# Side-chain preferences of a minibinder against a Lactobacillus YopX domain protein

The target is a YopX protein domain-containing protein from Lactobacillus, and the sequence used here may be a single domain of it. Its binding site spans helices, strands and loops, mixing aromatic side chains with charged groups and accessible backbone. The binder is an 81-residue miniprotein. All structures and effects on binding below come from computation, and none has been measured.

Target sequence: MNDQIKRGVVYNKVVNGRRFVVTRNGFDVSPEERKFYKNLARDWYCGYMQILPSDKEYALLRDDEDDLNGFYESDHIGDIYGIGGITFMGKFKIWPYEGYYLGFDTAHYFSRDVTEEEVIKATLDMEKGLEK

Starting binder: RRRRRRRRRRLDPASLAAVLAANGVSPERAEAIVDHLAEKFPGANVYYVSDADDDDSDNSTLSFQDPDGDLVAQIPLYFFV

The predicted pose of the binder on its target:
Amino acid sequence: MNDQIKRGVVYNKVVNGRRFVVTRNGFDVSPEERKFYKNLARDWYCGYMQILPSDKEYALLRDDEDDLNGFYESDHIGDIYGIGGITFMGKFKIWPYEGYYLGFDTAHYFSRDVTEEEVIKATLDMEKGLEK
Amino acid sequence: RRRRRRRRRRLDPASLAAVLAANGVSPERAEAIVDHLAEKFPGANVYYVSDADDDDSDNSTLSFQDPDGDLVAQIPLYFFV
């Protein structure tokens, strides 16, 4: 019954002033709701890396909040890739998560078998793609 | 080295239905899915994130954000296709 006991924030740490968050996501589908879904819903992960005002990438996120095209065409994009590329940019306003974040998810067919541990590692590795 | 572009754009209900239809969902089913999502995540803004060169449902997601921009849900498009 309680698939949600493992859902929510599964990793939340500040490393050298930068927050990294991993969530486990999912939702229950009632028998009546199943007609809306062709594939069986399963849980997935999101990994988020905070972008700080001191990062060169910050100006791009602030100026291009709704348009990843501008972000990916910038010469400031390094190998901030996660697993399968960035699928989220935006801000959290709920403390302690407040700030701008880049994120990826494992809600794609190619990433369906990725483990929580692999997501945490990939999230931490996003920092290596920041421009120095 | 330039990377391939991704696109993120806000969808109103008609645009969301059009995205579903472009992926082979019948118009009637697309409307039903749109209504279902509005009921399940009331008040959320819907954003479509896709690869600019490969608009395949396997590489696309719907992000649901409240009016303040906080992420409410993120659902792979292939769940519906």

Each design mutates the incumbent, the best binder so far, and is compared with it. Mutated residues always belong to the binder, and the residues they contact belong to the target.

## 1. Arg6Trp

Arg6, in the binder's first strand, packs against Tyr72 and Gly85 and hydrogen-bonds to the backbone of Gly84. Arg6Trp ranks better and becomes the incumbent. Tryptophan keeps these contacts and adds Thr87, His108 and Phe110, suggesting that its broad, rigid ring fills this partly aromatic patch more fully than a flexible arginine.

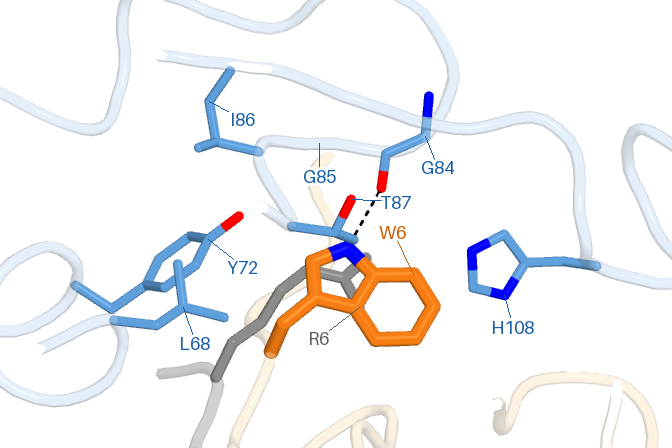
Arg6Trp near the target's Tyr72, Gly85, Thr87 and His108, with the old side chain gray, the new one orange and target residues blue. Throughout, dashed lines are the polar contacts of just the one model drawn; the description keeps to bonds found in a majority of the models.

## 2. Asp70Val and Pro76Lys

Asp70Val changes a loop residue with no persistent contact, while Pro76Lys replaces a fourth-strand proline resting on Ala107. The pair is predicted to weaken binding. Val70 only grazes Phe92, Lys76 lies against His108 instead, and the binder's Arg29, Ala32 and Asp58 lose contacts. Proline's rigidity may help position the strand, although either mutation could be responsible.

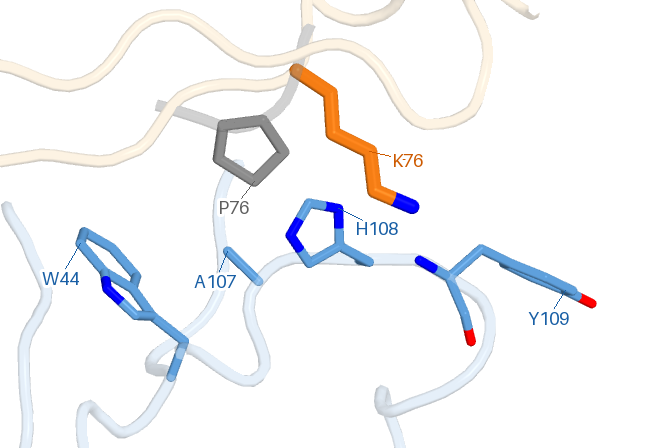
Pro76Lys with the target's Trp44, Ala107, His108 and Tyr109.

## 3. Asn59Phe and Leu71Val

Both mutations fall in loops, where the backbone of Asn59 bonds to His108 and Leu71 has no lasting partner. This design comes out behind in the prediction. Phe59 retains the bond and adds packing on Phe110, while Val71 remains out of contact. The added packing may not repay the loss of asparagine's polar group or leucine's bulk.

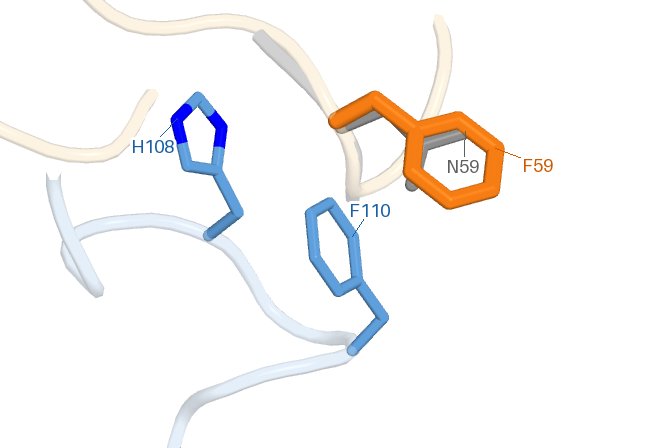
Asn59Phe beside the target's His108 and Phe110.

## 4. His36Lys and Leu37Met

In the second helix, His36 packs against Glu33, Phe36 and Tyr37 and hydrogen-bonds to that tyrosine, which Leu37 just brushes. With His36Lys and Leu37Met, predicted affinity is lower. Lys36 retains only Phe36, and Met37 stays as marginal as leucine. Losing the histidine ring and its hydrogen bond is the likelier cause, though the mutations are not separated.

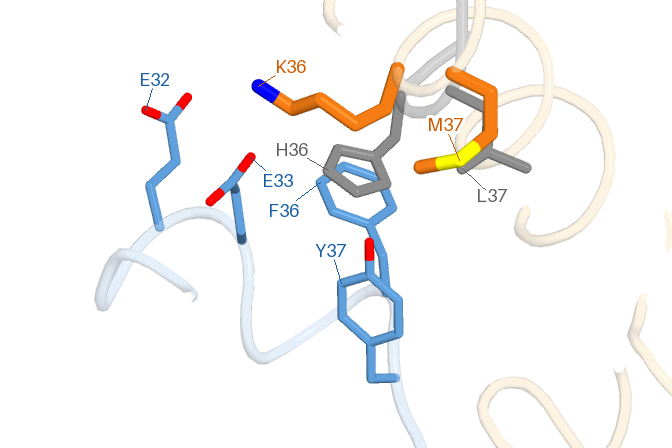
His36Lys and Leu37Met with the target's Glu32, Glu33, Phe36 and Tyr37.

## 5. Leu37Val and Phe79Glu

Leu37Val shortens the helix residue that brushes Tyr37. Phe79Glu alters a loop residue that packs on Ala41 and Arg42 and pairs its backbone with Lys38 and Asn39. The design comes out ahead in the prediction, and both mutations are carried forward.

Val37 has no stable contact. Glu79 keeps the backbone pairing with Lys38, packs on Tyr37 and Asn39, and bonds through its side chain to the backbone of Lys38 and Asn39. A carboxylate plausibly suits these amides in a basic loop, but valine may contribute too: the binder's Phe41 and Ala73 now reach Phe27, and its Ile75 reaches Tyr37.

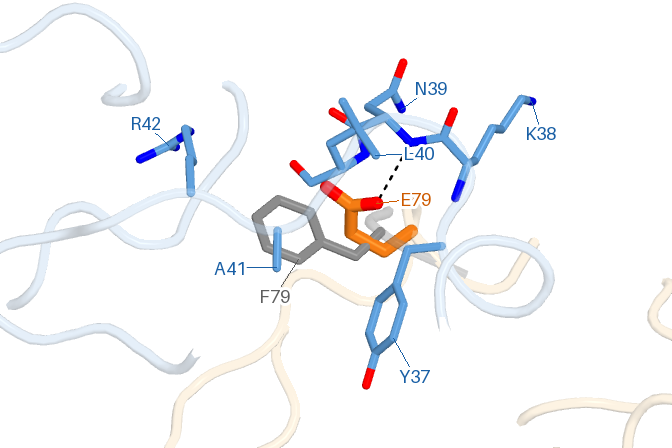
Phe79Glu against the target segment from Tyr37 to Arg42.

## 6. Thr61Val

Thr61, in the third strand, lies against Ala107 and His108. Thr61Val ranks about level with the incumbent and is not retained. The similarly shaped valine touches the same residues, so the hydroxyl appears dispensable.

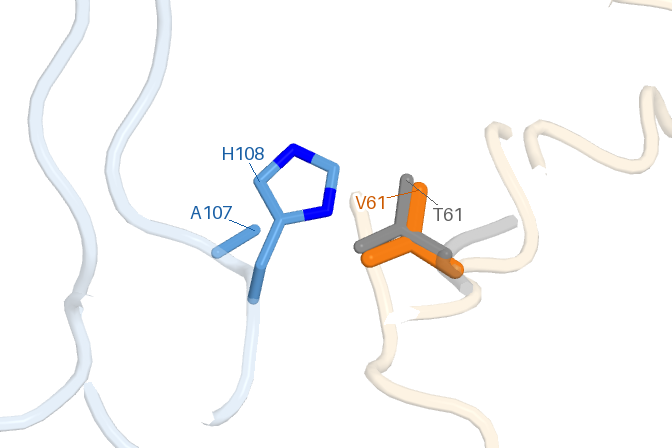
Thr61Val beside the target's Ala107 and His108.

## 7. Gln74Asn and Tyr78Arg

Gln74, in the fourth strand, hydrogen-bonds to Trp44 and Asp105 and packs against both and Ala107, while the loop residue Tyr78 rests on Asn39 and Tyr109. Gln74Asn with Tyr78Arg ranks worse. The shorter Asn74 loses the bond to Trp44 and the packing on Asp105, and Arg78 keeps only Tyr109. Reduced reach, the missing aromatic ring or both could account for this.

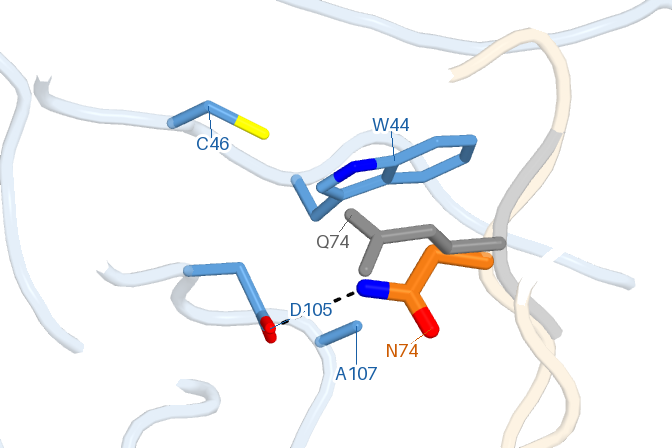
Gln74Asn with the target's Trp44, Cys46, Asp105 and Ala107.

## 8. Trp6Arg and Glu79Phe

Trp6Arg and Glu79Phe restore the starting residues where tryptophan spans the patch from Tyr72 to Phe110 and glutamate bonds to the backbone of Lys38 and Asn39. Predicted affinity is far lower. Arg6 no longer packs on Gly85, His108 or Phe110, and Phe79, despite reaching Leu40 and Trp44, cannot form the side-chain hydrogen bonds. Since Val37 remains, it evidently cannot sustain the earlier gains alone.

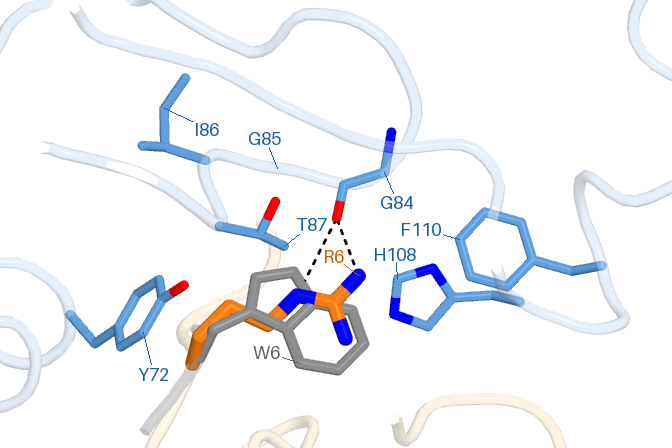
Trp6Arg near the target's Tyr72, Gly85, Thr87, His108 and Phe110.

## 9. Arg4Lys and Arg5Leu

In the N-terminal loop, Arg4 packs on Phe110, and Arg5 both packs on Tyr72 and bonds to its backbone. The prediction places Arg4Lys with Arg5Leu behind the incumbent. Both new residues preserve the packing, but leucine cannot make the hydrogen bond, and the binder's Arg8 loses its backbone bond to Asn69. Weaker polar anchoring is a possible explanation.

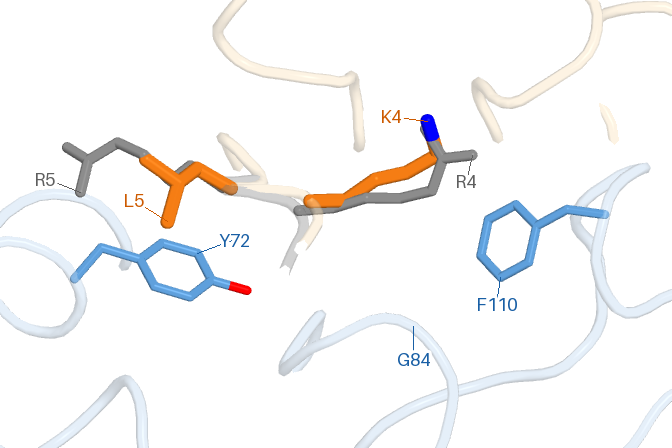
Arg4Lys and Arg5Leu with the target's Tyr72, Gly84 and Phe110.

## 10. Arg10Val and Glu79Arg

Arg10Val replaces a first-strand residue salt-bridged to Glu65, and Glu79Arg reverses the charge next to Lys38 and Asn39. Together they are predicted to weaken binding greatly. Val10 makes no lasting contact, while Arg79 loses glutamate's side-chain bonds and sits close to the positive Arg42. A broken salt bridge and new repulsion probably both contribute, in unknown proportions.

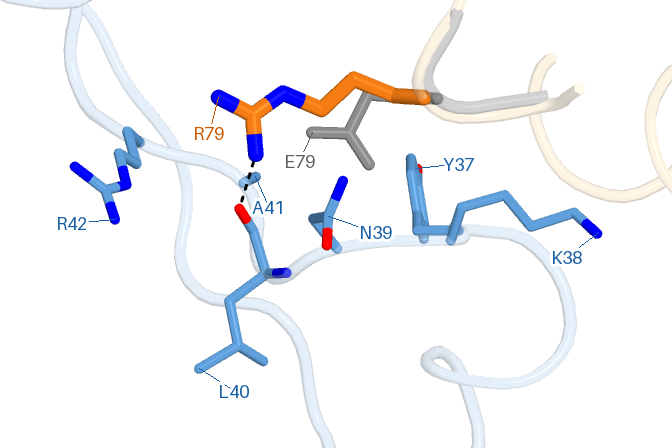
Glu79Arg against the target segment from Tyr37 to Arg42.

## 11. Gln74His

Gln74His changes the strand residue that bonds to Trp44 and Asp105 and also touches Ala107. Predicted affinity is essentially unchanged, and the incumbent stays. Histidine preserves the packing without the hydrogen bonds, so either those bonds matter little or the ring compensates for them.

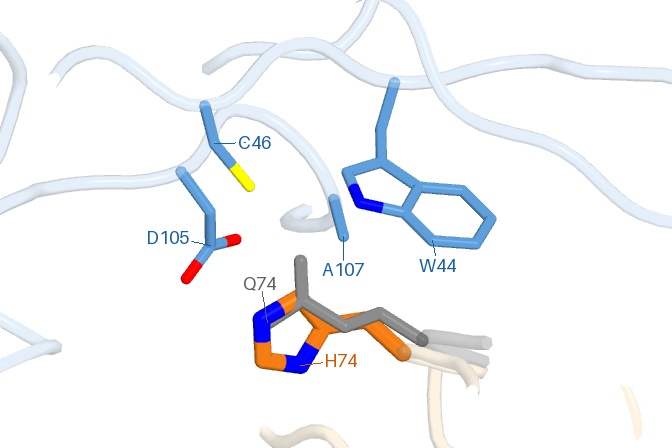
Gln74His with the target's Trp44, Cys46, Asp105 and Ala107.

## 12. Arg4Leu and Arg29Gln

Arg4 rests on Phe110, and Arg29, in the second helix, bonds to the backbone of Lys35 and Phe36. Arg4Leu with Arg29Gln ranks about the same and is not adopted. Leu4 keeps Phe110 and gains a backbone bond with Gly84, whereas Gln29 merely skims Phe36. Both positions may be tolerant, or a gain may offset a loss.

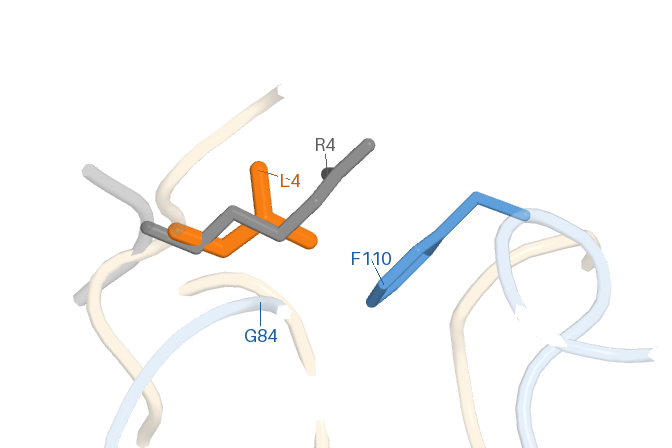
Arg4Leu beside the target's Gly84 and Phe110.

## 13. Ala73Val and Gln74His

Ala73Val enlarges a fourth-strand residue touching Phe27, and Gln74His again replaces the neighbor that bonds to Trp44 and Asp105. The combination is predicted to strengthen binding and becomes the incumbent.

Val73 contacts both Phe27 and Trp44, while His74 packs on Trp44 and Asp105. The binder's Pro67 gains a backbone bond to Lys93, and its Asp70 meets Ile94. Because Gln74His alone is neutral, the gain probably comes from valine, a good strand former, filling space by the aromatic rings, perhaps in cooperation with histidine.

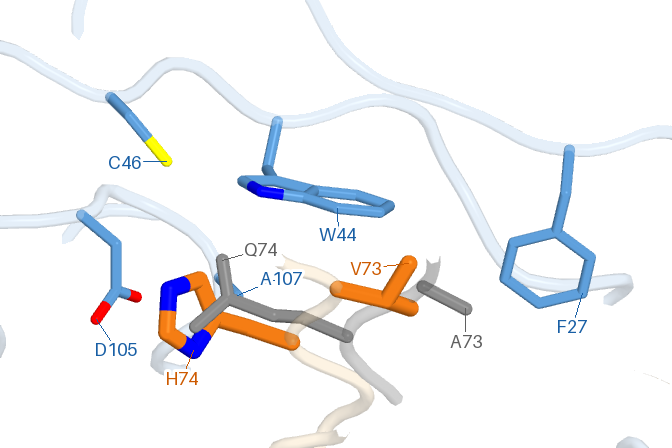
Ala73Val and Gln74His near the target's Phe27, Trp44 and Asp105.

## 14. Ala44Leu

Ala44 sits in a binder loop without a regular target partner. Ala44Leu ranks worse. Leucine finds no partner either, and the binder's Pro67 loses its bond to Lys93. Local contacts do not explain the result, though the extra bulk might disturb the binder's fold.

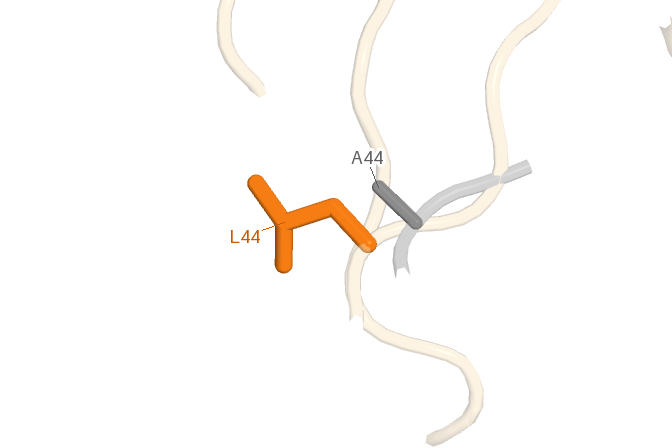
Ala44Leu, with no target residue close enough to be drawn.

## 15. Ile75Thr

Ile75, in the fourth strand, packs against Phe27 and Tyr37. Predicted affinity is lower with Ile75Thr. Threonine keeps Phe27 but trades Tyr37 for Trp44, and the binder's Val73 loses Phe27. Although neighboring residues gain contacts, a smaller, polar side chain seems a poorer match for this aromatic surface.

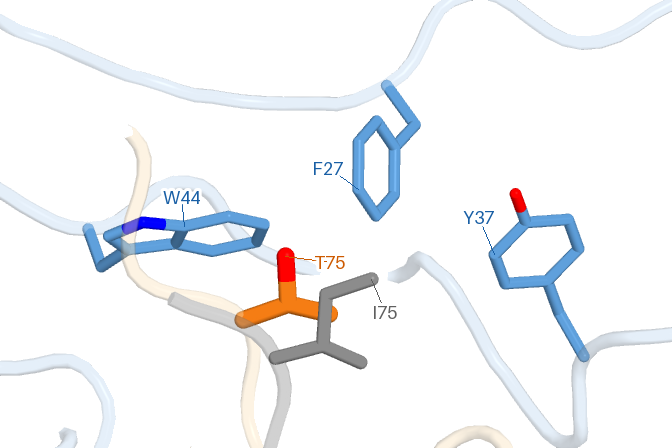
Ile75Thr among the target's Phe27, Tyr37 and Trp44.

## 16. Arg3Pro and Asn59Val

Arg3Pro and Asn59Val both alter loops. Arg3 forms a salt bridge with Asp79, bonds to the backbone of Gly78 and packs on Tyr81. Asn59 bonds to His108 and the backbone of Tyr109 and Phe110, and also packs on Phe110. The design comes out behind in the prediction. Pro3 keeps only Tyr81 and Val59 only its backbone bond to His108, so lost polar contacts at either site could be the cause.

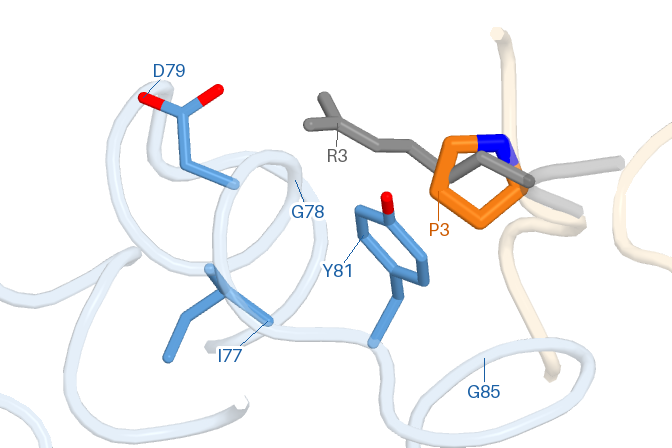
Arg3Pro near the target's Gly78, Asp79 and Tyr81.

## 17. Tyr78Phe

Tyr78Phe removes the hydroxyl from a loop residue packed on Tyr109. It is predicted to weaken binding. Phenylalanine keeps that contact, but the binder's Glu79 loses Tyr37 and its Pro67 loses Lys93. The hydroxyl may help position the loop, although no direct bond in the incumbent explains its value.

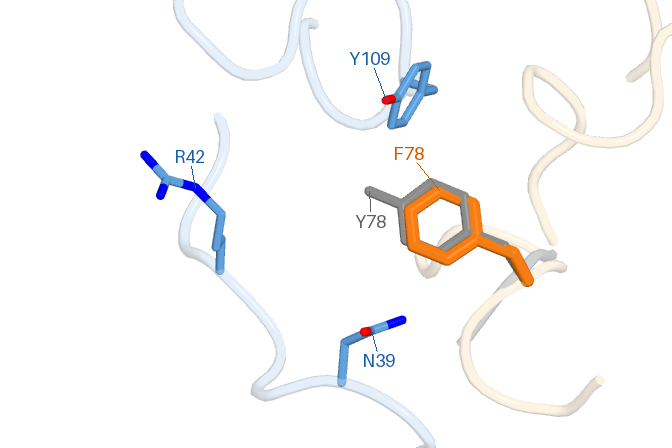
Tyr78Phe with the target's Asn39, Arg42 and Tyr109.

## What the target wants from a binder

The best binder overall is design 13, carrying Arg6Trp, Leu37Val, Ala73Val, Gln74His and Phe79Glu. It ranks far better than the starting binder, and its interface is predicted with confidence.

Final binder: RRRRRWRRRRLDPASLAAVLAANGVSPERAEAIVDHVAEKFPGANVYYVSDADDDDSDNSTLSFQDPDGDLVVHIPLYEFV

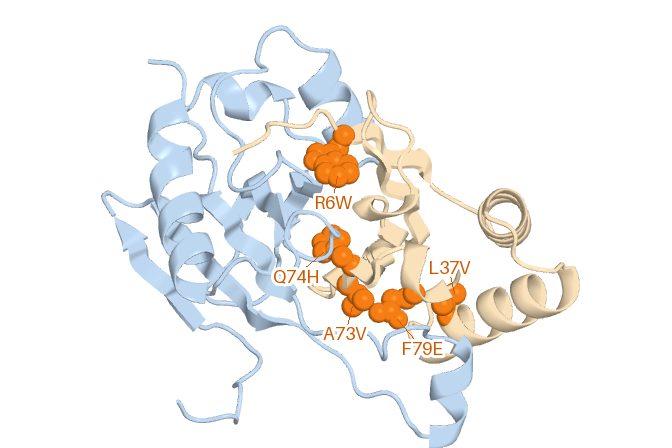
The final complex, with the target pale blue, the binder pale orange and side chains that differ from the start as orange spheres.

The predictions favor filling the target's aromatic patches. Binder position 6 does better with tryptophan than arginine among the target's Tyr72, His108 and Phe110. Branched hydrophobic residues, valine at binder position 73 and isoleucine at 75, suit the surface formed by the target's Phe27, Tyr37 and Trp44. Tyrosine is preferred at binder position 78, while 74 accepts glutamine or histidine and 61 accepts threonine or valine.

They also favor matched polar groups, although this evidence comes from paired mutations. Glutamate at binder position 79 suits the backbone of the target's Lys38 and Asn39, and the binder's Arg3 and Arg10 complement the target's Asp79 and Glu65. The binder's Arg5, His36 and Asn59 supply hydrogen bonds that appear worth keeping.

The changes to avoid, on these predictions, are a positive charge near the target's Arg42, a small polar residue at binder position 75, added bulk at binder position 44, and nonpolar replacements for these polar anchors.